Side-chain replacements in a minibinder against a GntR C-terminal domain-containing protein

The target, a GntR C-terminal domain-containing protein from Pseudomonadota, was represented by this sequence: MELTKRFSDRELEQIVEEATIYMCACPGQVAAQLRSLRELFRYQLQCEVEPGNDLAVHRAIADATARAHVVMEACMEEVLAIEGWDRKTLQMPEGLRRKRSDLLAAED

The starting design was an 89-residue minibinder: SERKRRKKKIILILIEIVKEILEPLKKIRHKVEDEIEEAEGDEERERELNDLLSFVINIEFAYLRILFDLIREFNRVSEELAEEAAAAQ

A model of the two together, with the target as the first chain:
């Protein structure tokens, strides 16, 4: 059993980094949640192969996690589109990046 | 507005502290990931490293949540200060 990924793990890290640098919380939060769902899924698969574990519970959690992951990846795509990020480079629009950078600099 | 400016500065300090905590966590995660690849075929070692990976990843997630909560609060206070400045004109 494996998780379908529309965003690679590297892409999610890039989104978190871009969001952190330019103080953009929403895309960063969604990317972080996707990473958390992937870890929960991996953990449940690890539990399924160990002797003595309750297979039914771990499978139920893995199945639900996979469904939530599909929904949240769609959310990631939509949030990037709404915020105007380039889907291929995973960068904020240049105008918005400059505006955020100017705001941060003015606070000094 | 002086109270809000002071709050904003405190939030920035907290953001920097959390970023400093996250950097070594990321490095540890990458190192553990590399060691898992190197331990291929050693089932006991792989199990130990996967348990460690889960532990480190979950700590990283807790701090990422804090980081973006702080960023959201910083942005909220910044907007309130901008509104106060506009209303004063």
């Amino acid at each position: 059993m494996e998780l379908t990924k529309r965003f690679s793990d590297r892409e999610l890290e890039q989104i978190v980094e871009e969001a952190t640098i330019y103080m953009c919380a929403c895309p960063g939060q969604v990317a972080a949640q996707l990473r958390s769902l992937r870890e929960l899924f991996r953990y449940q698969l690890q539990c399924e192969v160990e002797p003595g574990n309750d297979l039914a519970v771990h499978r139920a959690i893995a199945d639900a996690t996979a469904r939530a992951h599909v929904v949240m990846e769609a959310c990631m795509e939509e949030v990037l589109a709404i915020e105007g990020w380039d889907r291929k480079t995973l960068q904020m629009p240049e105008g918005l990046r400059r505006k955020r950078s100017d705001l941060l600099a003015a606070e000094d | 507005s002086e109270r809000k400016r002071r709050k904003k500065k405190i939030i920035l300090i907290l953001i920097e502290i959390v970023k400093e905590i996250l950097e070594p966590l990321k490095k540890i995660r990458h190192k553990v990931e590399d060691e898992i690849e190197e331990a291929e075929g050693d089932e006991e070692r792989e199990r130990e490293l996967n348990d460690l990976l889960s532990f480190v990843i979950n700590i990283e997630f807790a701090y990422l949540r804090i980081l973006f909560d702080l960023i959201r609060e910083f942005n909220r206070v910044s907007e309130e200060l901008a509104e106060e400045a506009a209303a004063a004109q």

The site was mostly helical. Phe68, on the binder's second helix, lay against an uncharged patch formed by target Val16, Ala19, Ala25, Gly28 and Gln29. Nearby, binder Ile15, Ile71, Phe74 and Asn75 gathered around Met23 in a target loop. The earlier part of the second helix met a polar stretch containing target Arg35, Ser36, Glu39 and Arg42, while the first helix formed salt bridges with target Glu13, Glu17 and Glu107.

All structures and changes in binding described here were computed, and none was measured. Each variant was made by replacing binder residues in the best design so far, called the reference, and was compared with it.

1. The first variant changed arginine 29 to glutamate, aspartate 69 to asparagine and arginine 72 to alanine. Arg29 had formed a salt bridge with target Glu13 while lying near target Arg35; Arg72 had hydrogen-bonded to target Gln29, which Asp69 only grazed. Predicted affinity fell sharply, and the binder could not be placed reliably. An acid facing target Glu13 may have been repelled, but the three effects could not be separated.

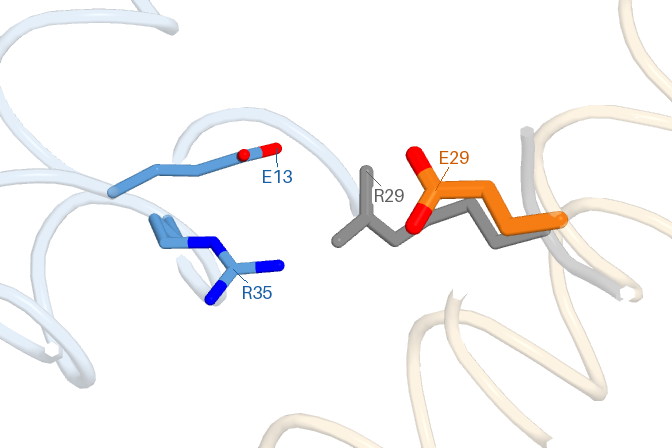
Arginine 29 to glutamate, overlaid on the reference pose, with the old side chain gray, the new one orange, and target Glu13 and Arg35 blue. Each close-up shows one of several predicted models, with close polar atoms joined by dashes; only those that persist from model to model count as bonds in the text.

2. Changing arginine 3 to glutamate reversed a charge that had no lasting contact with the target. The replacement was predicted to be advantageous, and this variant became the reference. Glu3 made no steady contact either, so contacts did not explain the gain. An acid may have suited the start of a helix rich in positive charges.

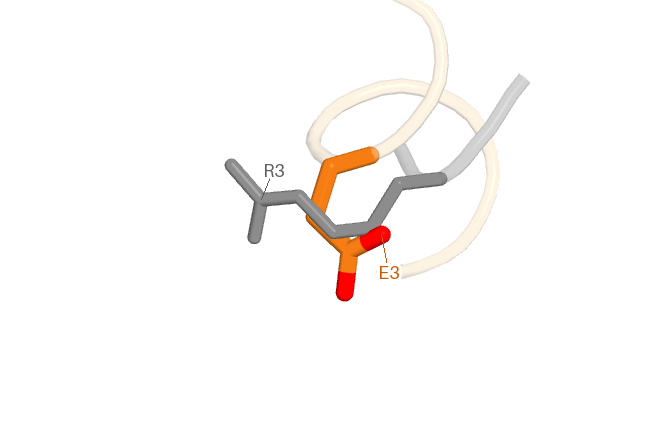
Arginine 3 to glutamate, with no target residue close enough to draw.

3. Next came phenylalanine 74 to histidine. In the reference, Phe74 rested against target Met23 and Leu103. The change was predicted to be severely damaging and was not kept. No dependable binding arrangement emerged. A smaller, more polar ring may have offered too little hydrophobic contact in the context of this particular sequence.

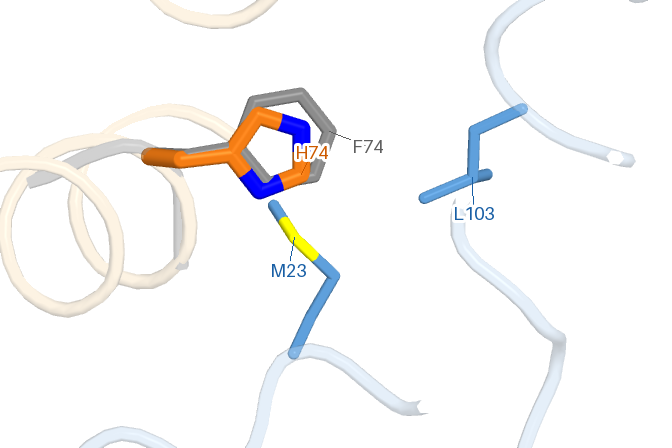
Phenylalanine 74 to histidine, overlaid on the reference pose beside target Met23 and Leu103.

4. This variant paired glutamate 16 to methionine with lysine 26 to glycine. Both old residues formed salt bridges, Glu16 with target Arg100 and Lys26 with target Glu17. Predicted affinity dropped steeply, and the reference stood. The complex was too uncertain to show new contacts. Losing the charge pair at position 16, or putting flexible glycine into a helix, could have been responsible.

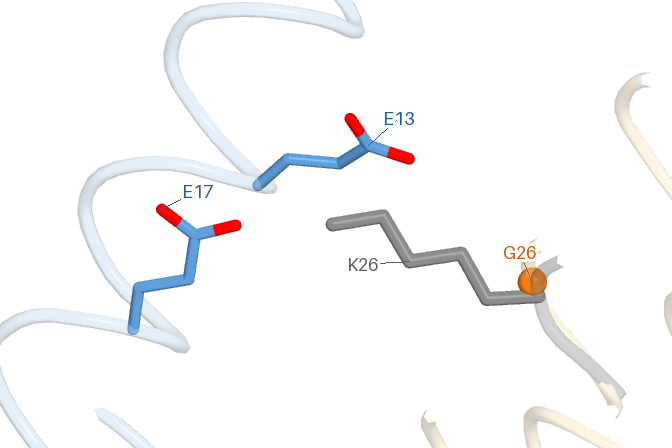
Lysine 26 to glycine, superimposed on the reference pose with target Glu13 and Glu17.

5. Three replacements were combined: glutamate 16 to lysine, glutamate 48 to isoleucine and aspartate 69 to proline. Glu16 had paired with target Arg100, Glu48 had no regular partner on the target, and Asp69 had brushed target Gln29. The set was predicted to be highly damaging and was discarded, with no trustworthy pose. Lysine could have repelled target Arg100, and proline could have disrupted the second helix.

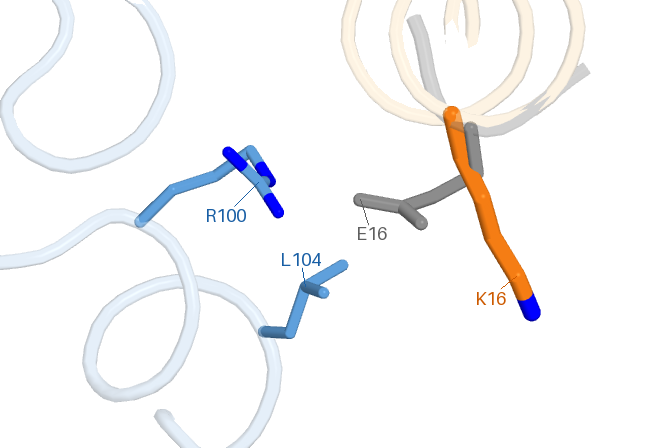
Glutamate 16 to lysine, overlaid on the reference pose near target Arg100 and Leu104.

6. A single replacement, arginine 29 to tyrosine, altered the residue that paired with target Glu13 near target Arg35. Predicted affinity fell far below that of the reference, which was retained. The binder's placement became uncertain. The salt bridge was probably worth more than any relief gained by removing a positive charge near target Arg35, though the ring's bulk may also have mattered.

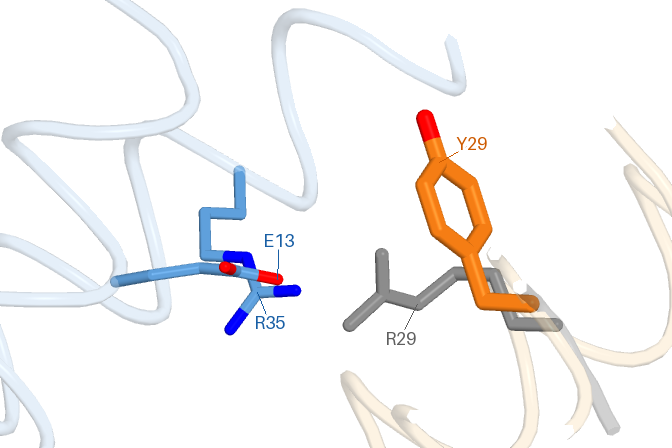
Arginine 29 to tyrosine, laid over the reference pose with target Glu13 and Arg35.

7. The next variant changed lysine 19 to leucine and lysine 26 to arginine. Lys19 had lain against target Thr20 and the similarly charged target Arg100, while Lys26 had paired with target Glu17. Predicted affinity rose, and both replacements were carried forward. Leu19 still touched target Thr20, Arg26 had no steady contact, and binder Lys9 now met target Glu107. Leucine plausibly removed repulsion while preserving packing, although neither replacement was tested alone.

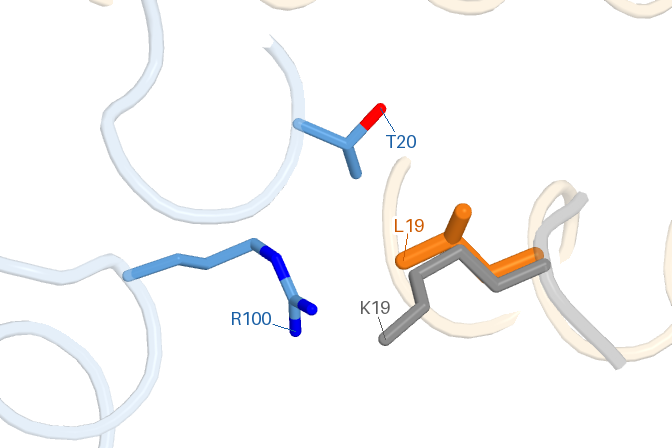
Lysine 19 to leucine, with target Thr20 and Arg100.

8. Changing leucine 14 to lysine put a charge at a position with no persistent target contact. It was predicted to be tolerated, without a gain, so the reference stayed. Lys14 also found no partner on the target, consistent with a position outside the interface.

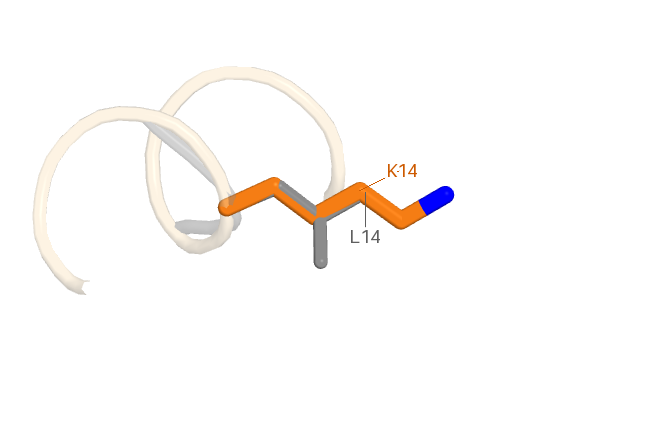
Leucine 14 to lysine, with no target residue within drawing distance.

9. The replacement of glutamate 43 to serine removed a charge from the second helix, at a residue that did not steadily touch the target. Predicted affinity was essentially unchanged, and serine was not adopted. It made no lasting contact either, suggesting that the interface depended little on this side chain.

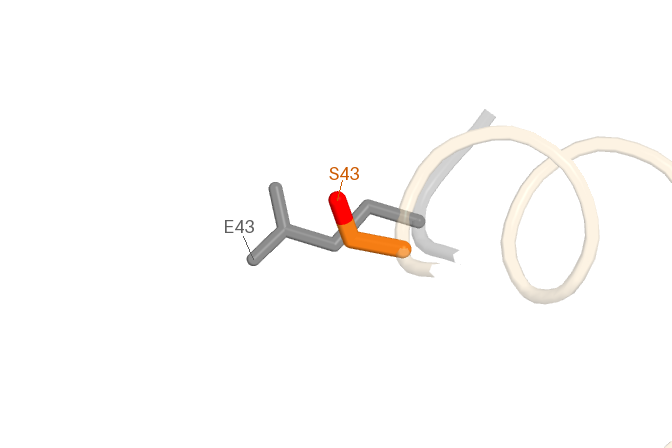
Glutamate 43 to serine, with no target residue near enough to show.

10. This variant changed arginine 72 to histidine. By now Arg72 only skimmed target Ala25 and Gln29. The change was predicted to be tolerated but did not displace the reference. His72 kept a faint contact with target Ala25. The position appeared peripheral, making the loss of Arg72 a less likely explanation for variant 1.

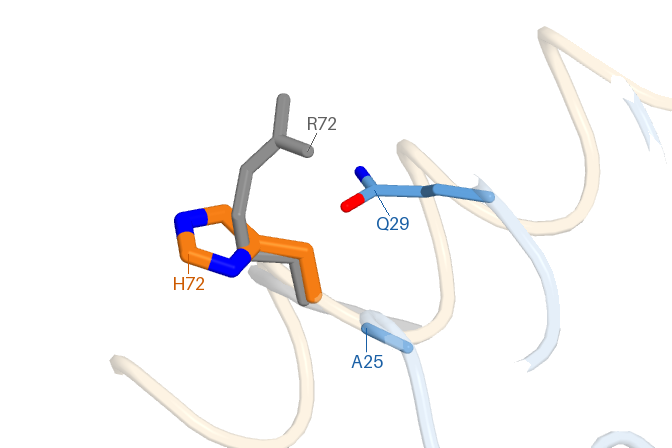
Arginine 72 to histidine, beside target Ala25 and Gln29.

11. Aspartate 51 to asparagine, isoleucine 57 to leucine and phenylalanine 74 to histidine were tried together. Asp51 had hydrogen-bonded to target Gln46, Ile57 had touched target Glu39, and Phe74 had met target Met23 and Leu103. The combination was predicted to be advantageous and became the reference. Asn51 and Leu57 kept the same partners, while His74 retained only target Met23. Binder Leu12 gained contact with target Leu103, and binder Asn50 gained a backbone hydrogen bond to target Arg42. The histidine that had been so costly in variant 3 was thus accommodated in a different sequence, perhaps because Leu12 took over the lost packing. No single replacement could be credited.

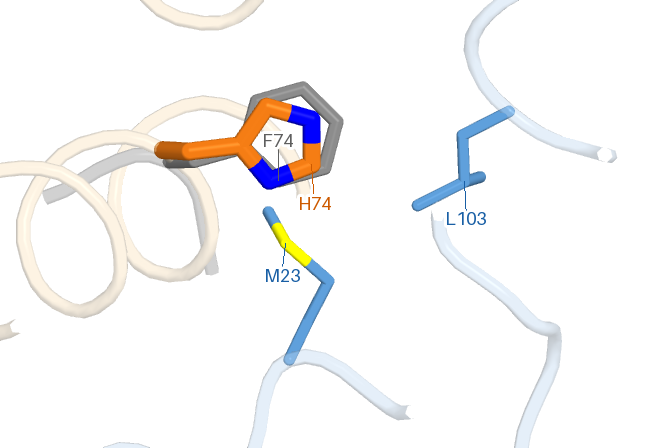
Phenylalanine 74 to histidine, with target Met23 and Leu103.

12. The next set was leucine 53 to glutamine, serine 54 to tryptophan and phenylalanine 68 to glutamine. Leu53 had leaned on target Arg42, Ser54 had hydrogen-bonded to target Glu39 and Arg42, and Phe68 had covered the target's uncharged patch. A large fall in predicted affinity ruled the set out, and no reliable pose remained. Tryptophan may have crowded a small polar site, while the glutamines may have weakened hydrophobic packing.

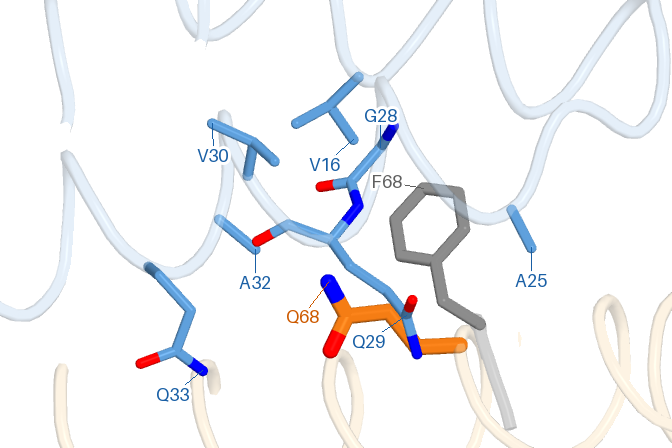
Phenylalanine 68 to glutamine, overlaid on the reference pose among target residues including Val16, Ala25, Gly28 and Gln29.

13. This variant combined isoleucine 15 to valine, glutamate 16 to tryptophan and phenylalanine 61 to threonine. Ile15 had touched target Met23; Glu16 had paired with target Arg100 and touched target Leu104; Phe61 had lain across target Arg35, Ser36 and Glu39. The variant was predicted to be strongly damaging and was dropped. Its contacts could not be resolved, but two smaller packing residues and a missing salt bridge were all plausible causes.

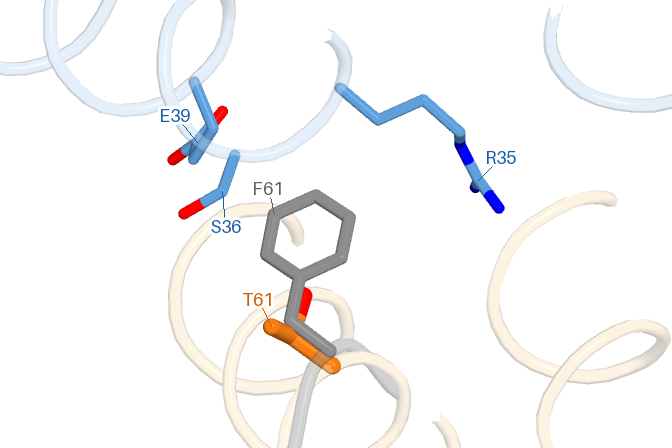
Phenylalanine 61 to threonine, superimposed on the reference pose with target Arg35, Ser36 and Glu39.

14. Lysine 9 to leucine and glutamate 16 to leucine were joined by asparagine 75 to tyrosine. Lys9 had contacted target Glu107, Glu16 had engaged target Arg100 and Leu104, and Asn75 had hydrogen-bonded to the backbone of target Met23. Predicted affinity fell heavily, leaving the reference in place. No clear binding mode was found. Leu16 could not form the salt bridge, and tyrosine was perhaps too long to preserve the backbone bond.

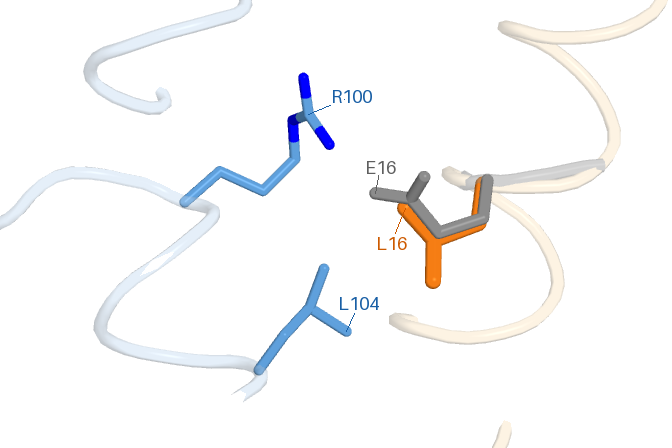
Glutamate 16 to leucine, laid over the reference pose near target Arg100 and Leu104.

15. Changing isoleucine 13 to methionine exchanged one hydrophobic residue for another at a position without steady target contact. It was predicted to be very damaging and was rejected. The binder could no longer be positioned with confidence, which the contacts did not explain. An effect on the binder's own packing was one possibility.

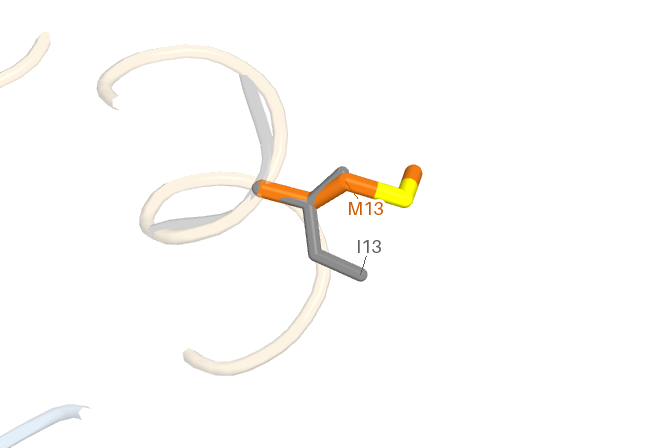
Isoleucine 13 to methionine, overlaid on the reference pose, with no target residue close enough to draw.

16. This variant changed lysine 8 to asparagine, serine 54 to asparagine and phenylalanine 61 to asparagine. Lys8 had formed a salt bridge with target Glu107, Ser54 had bonded to target Glu39 and Arg42, and Phe61 had covered target Arg35, Ser36 and Glu39. Predicted affinity plunged, and the variant, which lacked a credible pose, was set aside. The cost could have come from the lost charge pair, altered hydrogen-bond geometry or the missing aromatic surface.

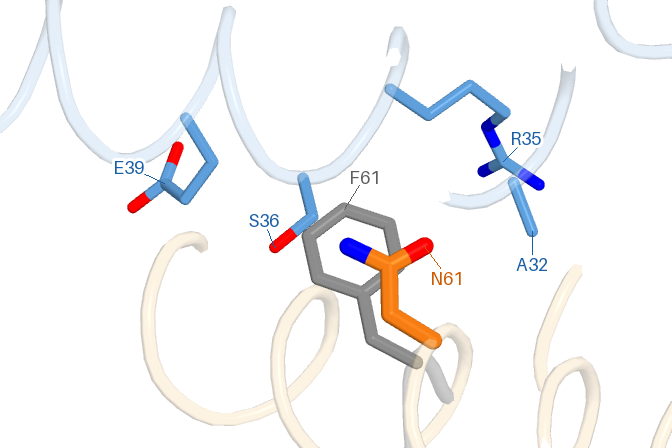
Phenylalanine 61 to asparagine, overlaid on the reference pose with target Ala32, Arg35, Ser36 and Glu39.

17. Two neighbours were changed, lysine 7 to isoleucine and lysine 8 to arginine. Only Lys8 had a steady target contact, its salt bridge with target Glu107. The pair was predicted to be tolerated, and the reference was kept. Arg8 preserved the bridge and Ile7 stayed out of contact. Binder Asn50 gained packing against target Gln46 but lost its backbone hydrogen bond to target Arg42. Either positive side chain apparently served at position 8.

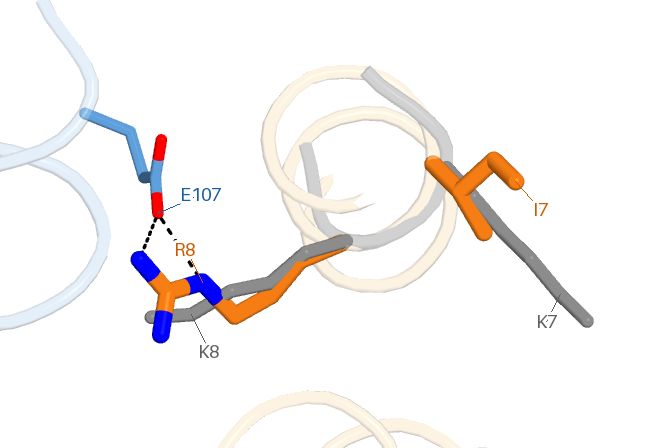
Lysine 8 to arginine and lysine 7 to isoleucine, with target Glu107.

18. Arginine 29 to asparagine, serine 54 to glutamine and phenylalanine 68 to leucine came together. The old residues had supplied, respectively, the salt bridge to target Glu13, hydrogen bonds to target Glu39 and Arg42, and cover for the target's uncharged patch. The combination was predicted to be severely damaging and was not retained. With no dependable structure and three contact regions altered, it remained unclear whether leucine alone could stand in for the ring.

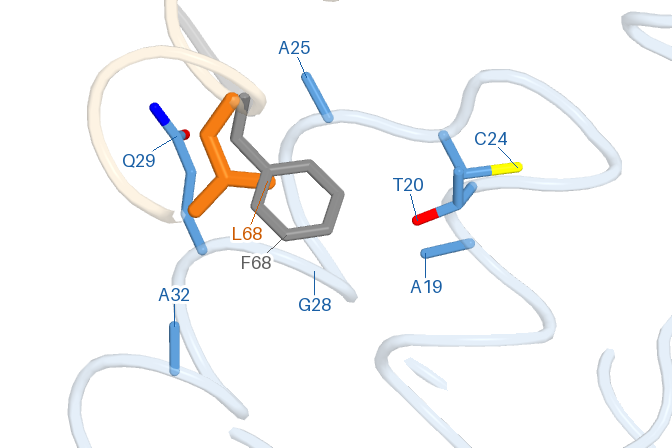
Phenylalanine 68 to leucine, superimposed on the reference pose among target residues including Ala19, Ala25, Gly28 and Gln29.

19. Another variant paired phenylalanine 68 to aspartate with asparagine 75 to histidine. Phe68 had contacted target Val16, Ala19, Ala25, Gly28 and Gln29, and Asn75 had bonded to the backbone of target Met23. Predicted affinity fell greatly, and the reference was unchanged. The binder had no well-defined placement. Burying a charge on a largely nonpolar patch was probably costly, and histidine may also have disturbed the backbone bond.

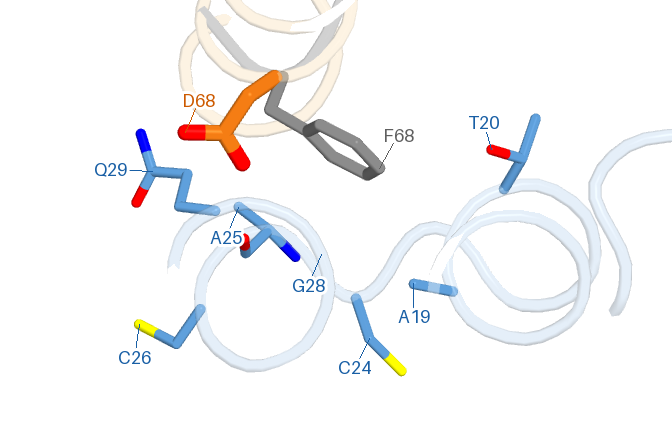
Phenylalanine 68 to aspartate, overlaid on the reference pose among target residues including Ala19, Ala25, Gly28 and Gln29.

The best design overall was variant 11: SEEKRRKKKIILILIEIVLEILEPLRKIRHKVEDEIEEAEGDEERERELNNLLSFVLNIEFAYLRILFDLIREHNRVSEELAEEAAAAQ

It carried arginine 3 to glutamate, lysine 19 to leucine, lysine 26 to arginine, aspartate 51 to asparagine, isoleucine 57 to leucine and phenylalanine 74 to histidine. Its predicted binding was far better than that of the starting design, and its interface was modelled with confidence.

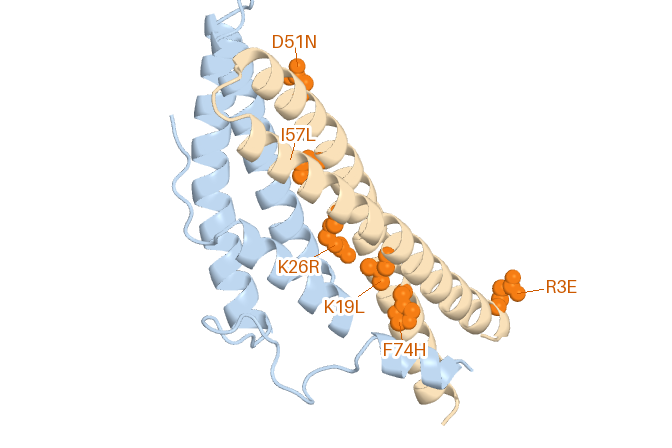
The final complex, with the target pale blue, the binder pale orange and the side chains that differ from the start as orange spheres.

The predictions favored a binder with broad packing surfaces: Phe68 on the uncharged patch around target Ala25, and Phe61 across target Arg35, Ser36 and Glu39. Binder Ile15, Ile71 and His74 surrounded target Met23, while leucines at binder positions 12, 19, 53, 57 and 64 extended the packing. Compact polar residues supplied hydrogen bonds, from binder Ser54 to target Glu39 and Arg42, Asn50 to target Arg42, Asn51 to target Gln46, and Asn75 to the backbone of target Met23. Every variant that replaced binder Ser54, Phe61, Phe68 or Asn75 fared much worse, although none of these was changed alone.

The predictions also favored complementary charges: lysine or arginine at binder position 8 for target Glu107, glutamate at 16 for target Arg100, and arginine at 29 for target Glu13. The last had the most direct support, from a single replacement. A neutral side chain at position 19 appeared preferable to a positive one beside target Arg100.

The predictions argued against removing those charge pairs and, less directly, against shrinking the two phenylalanines or making them polar, enlarging Ser54 or Asn75, and putting glycine or proline into the helices. They favored keeping binder Ile13 despite its lack of steady target contact, and accepted histidine at position 74 only in the company of other replacements.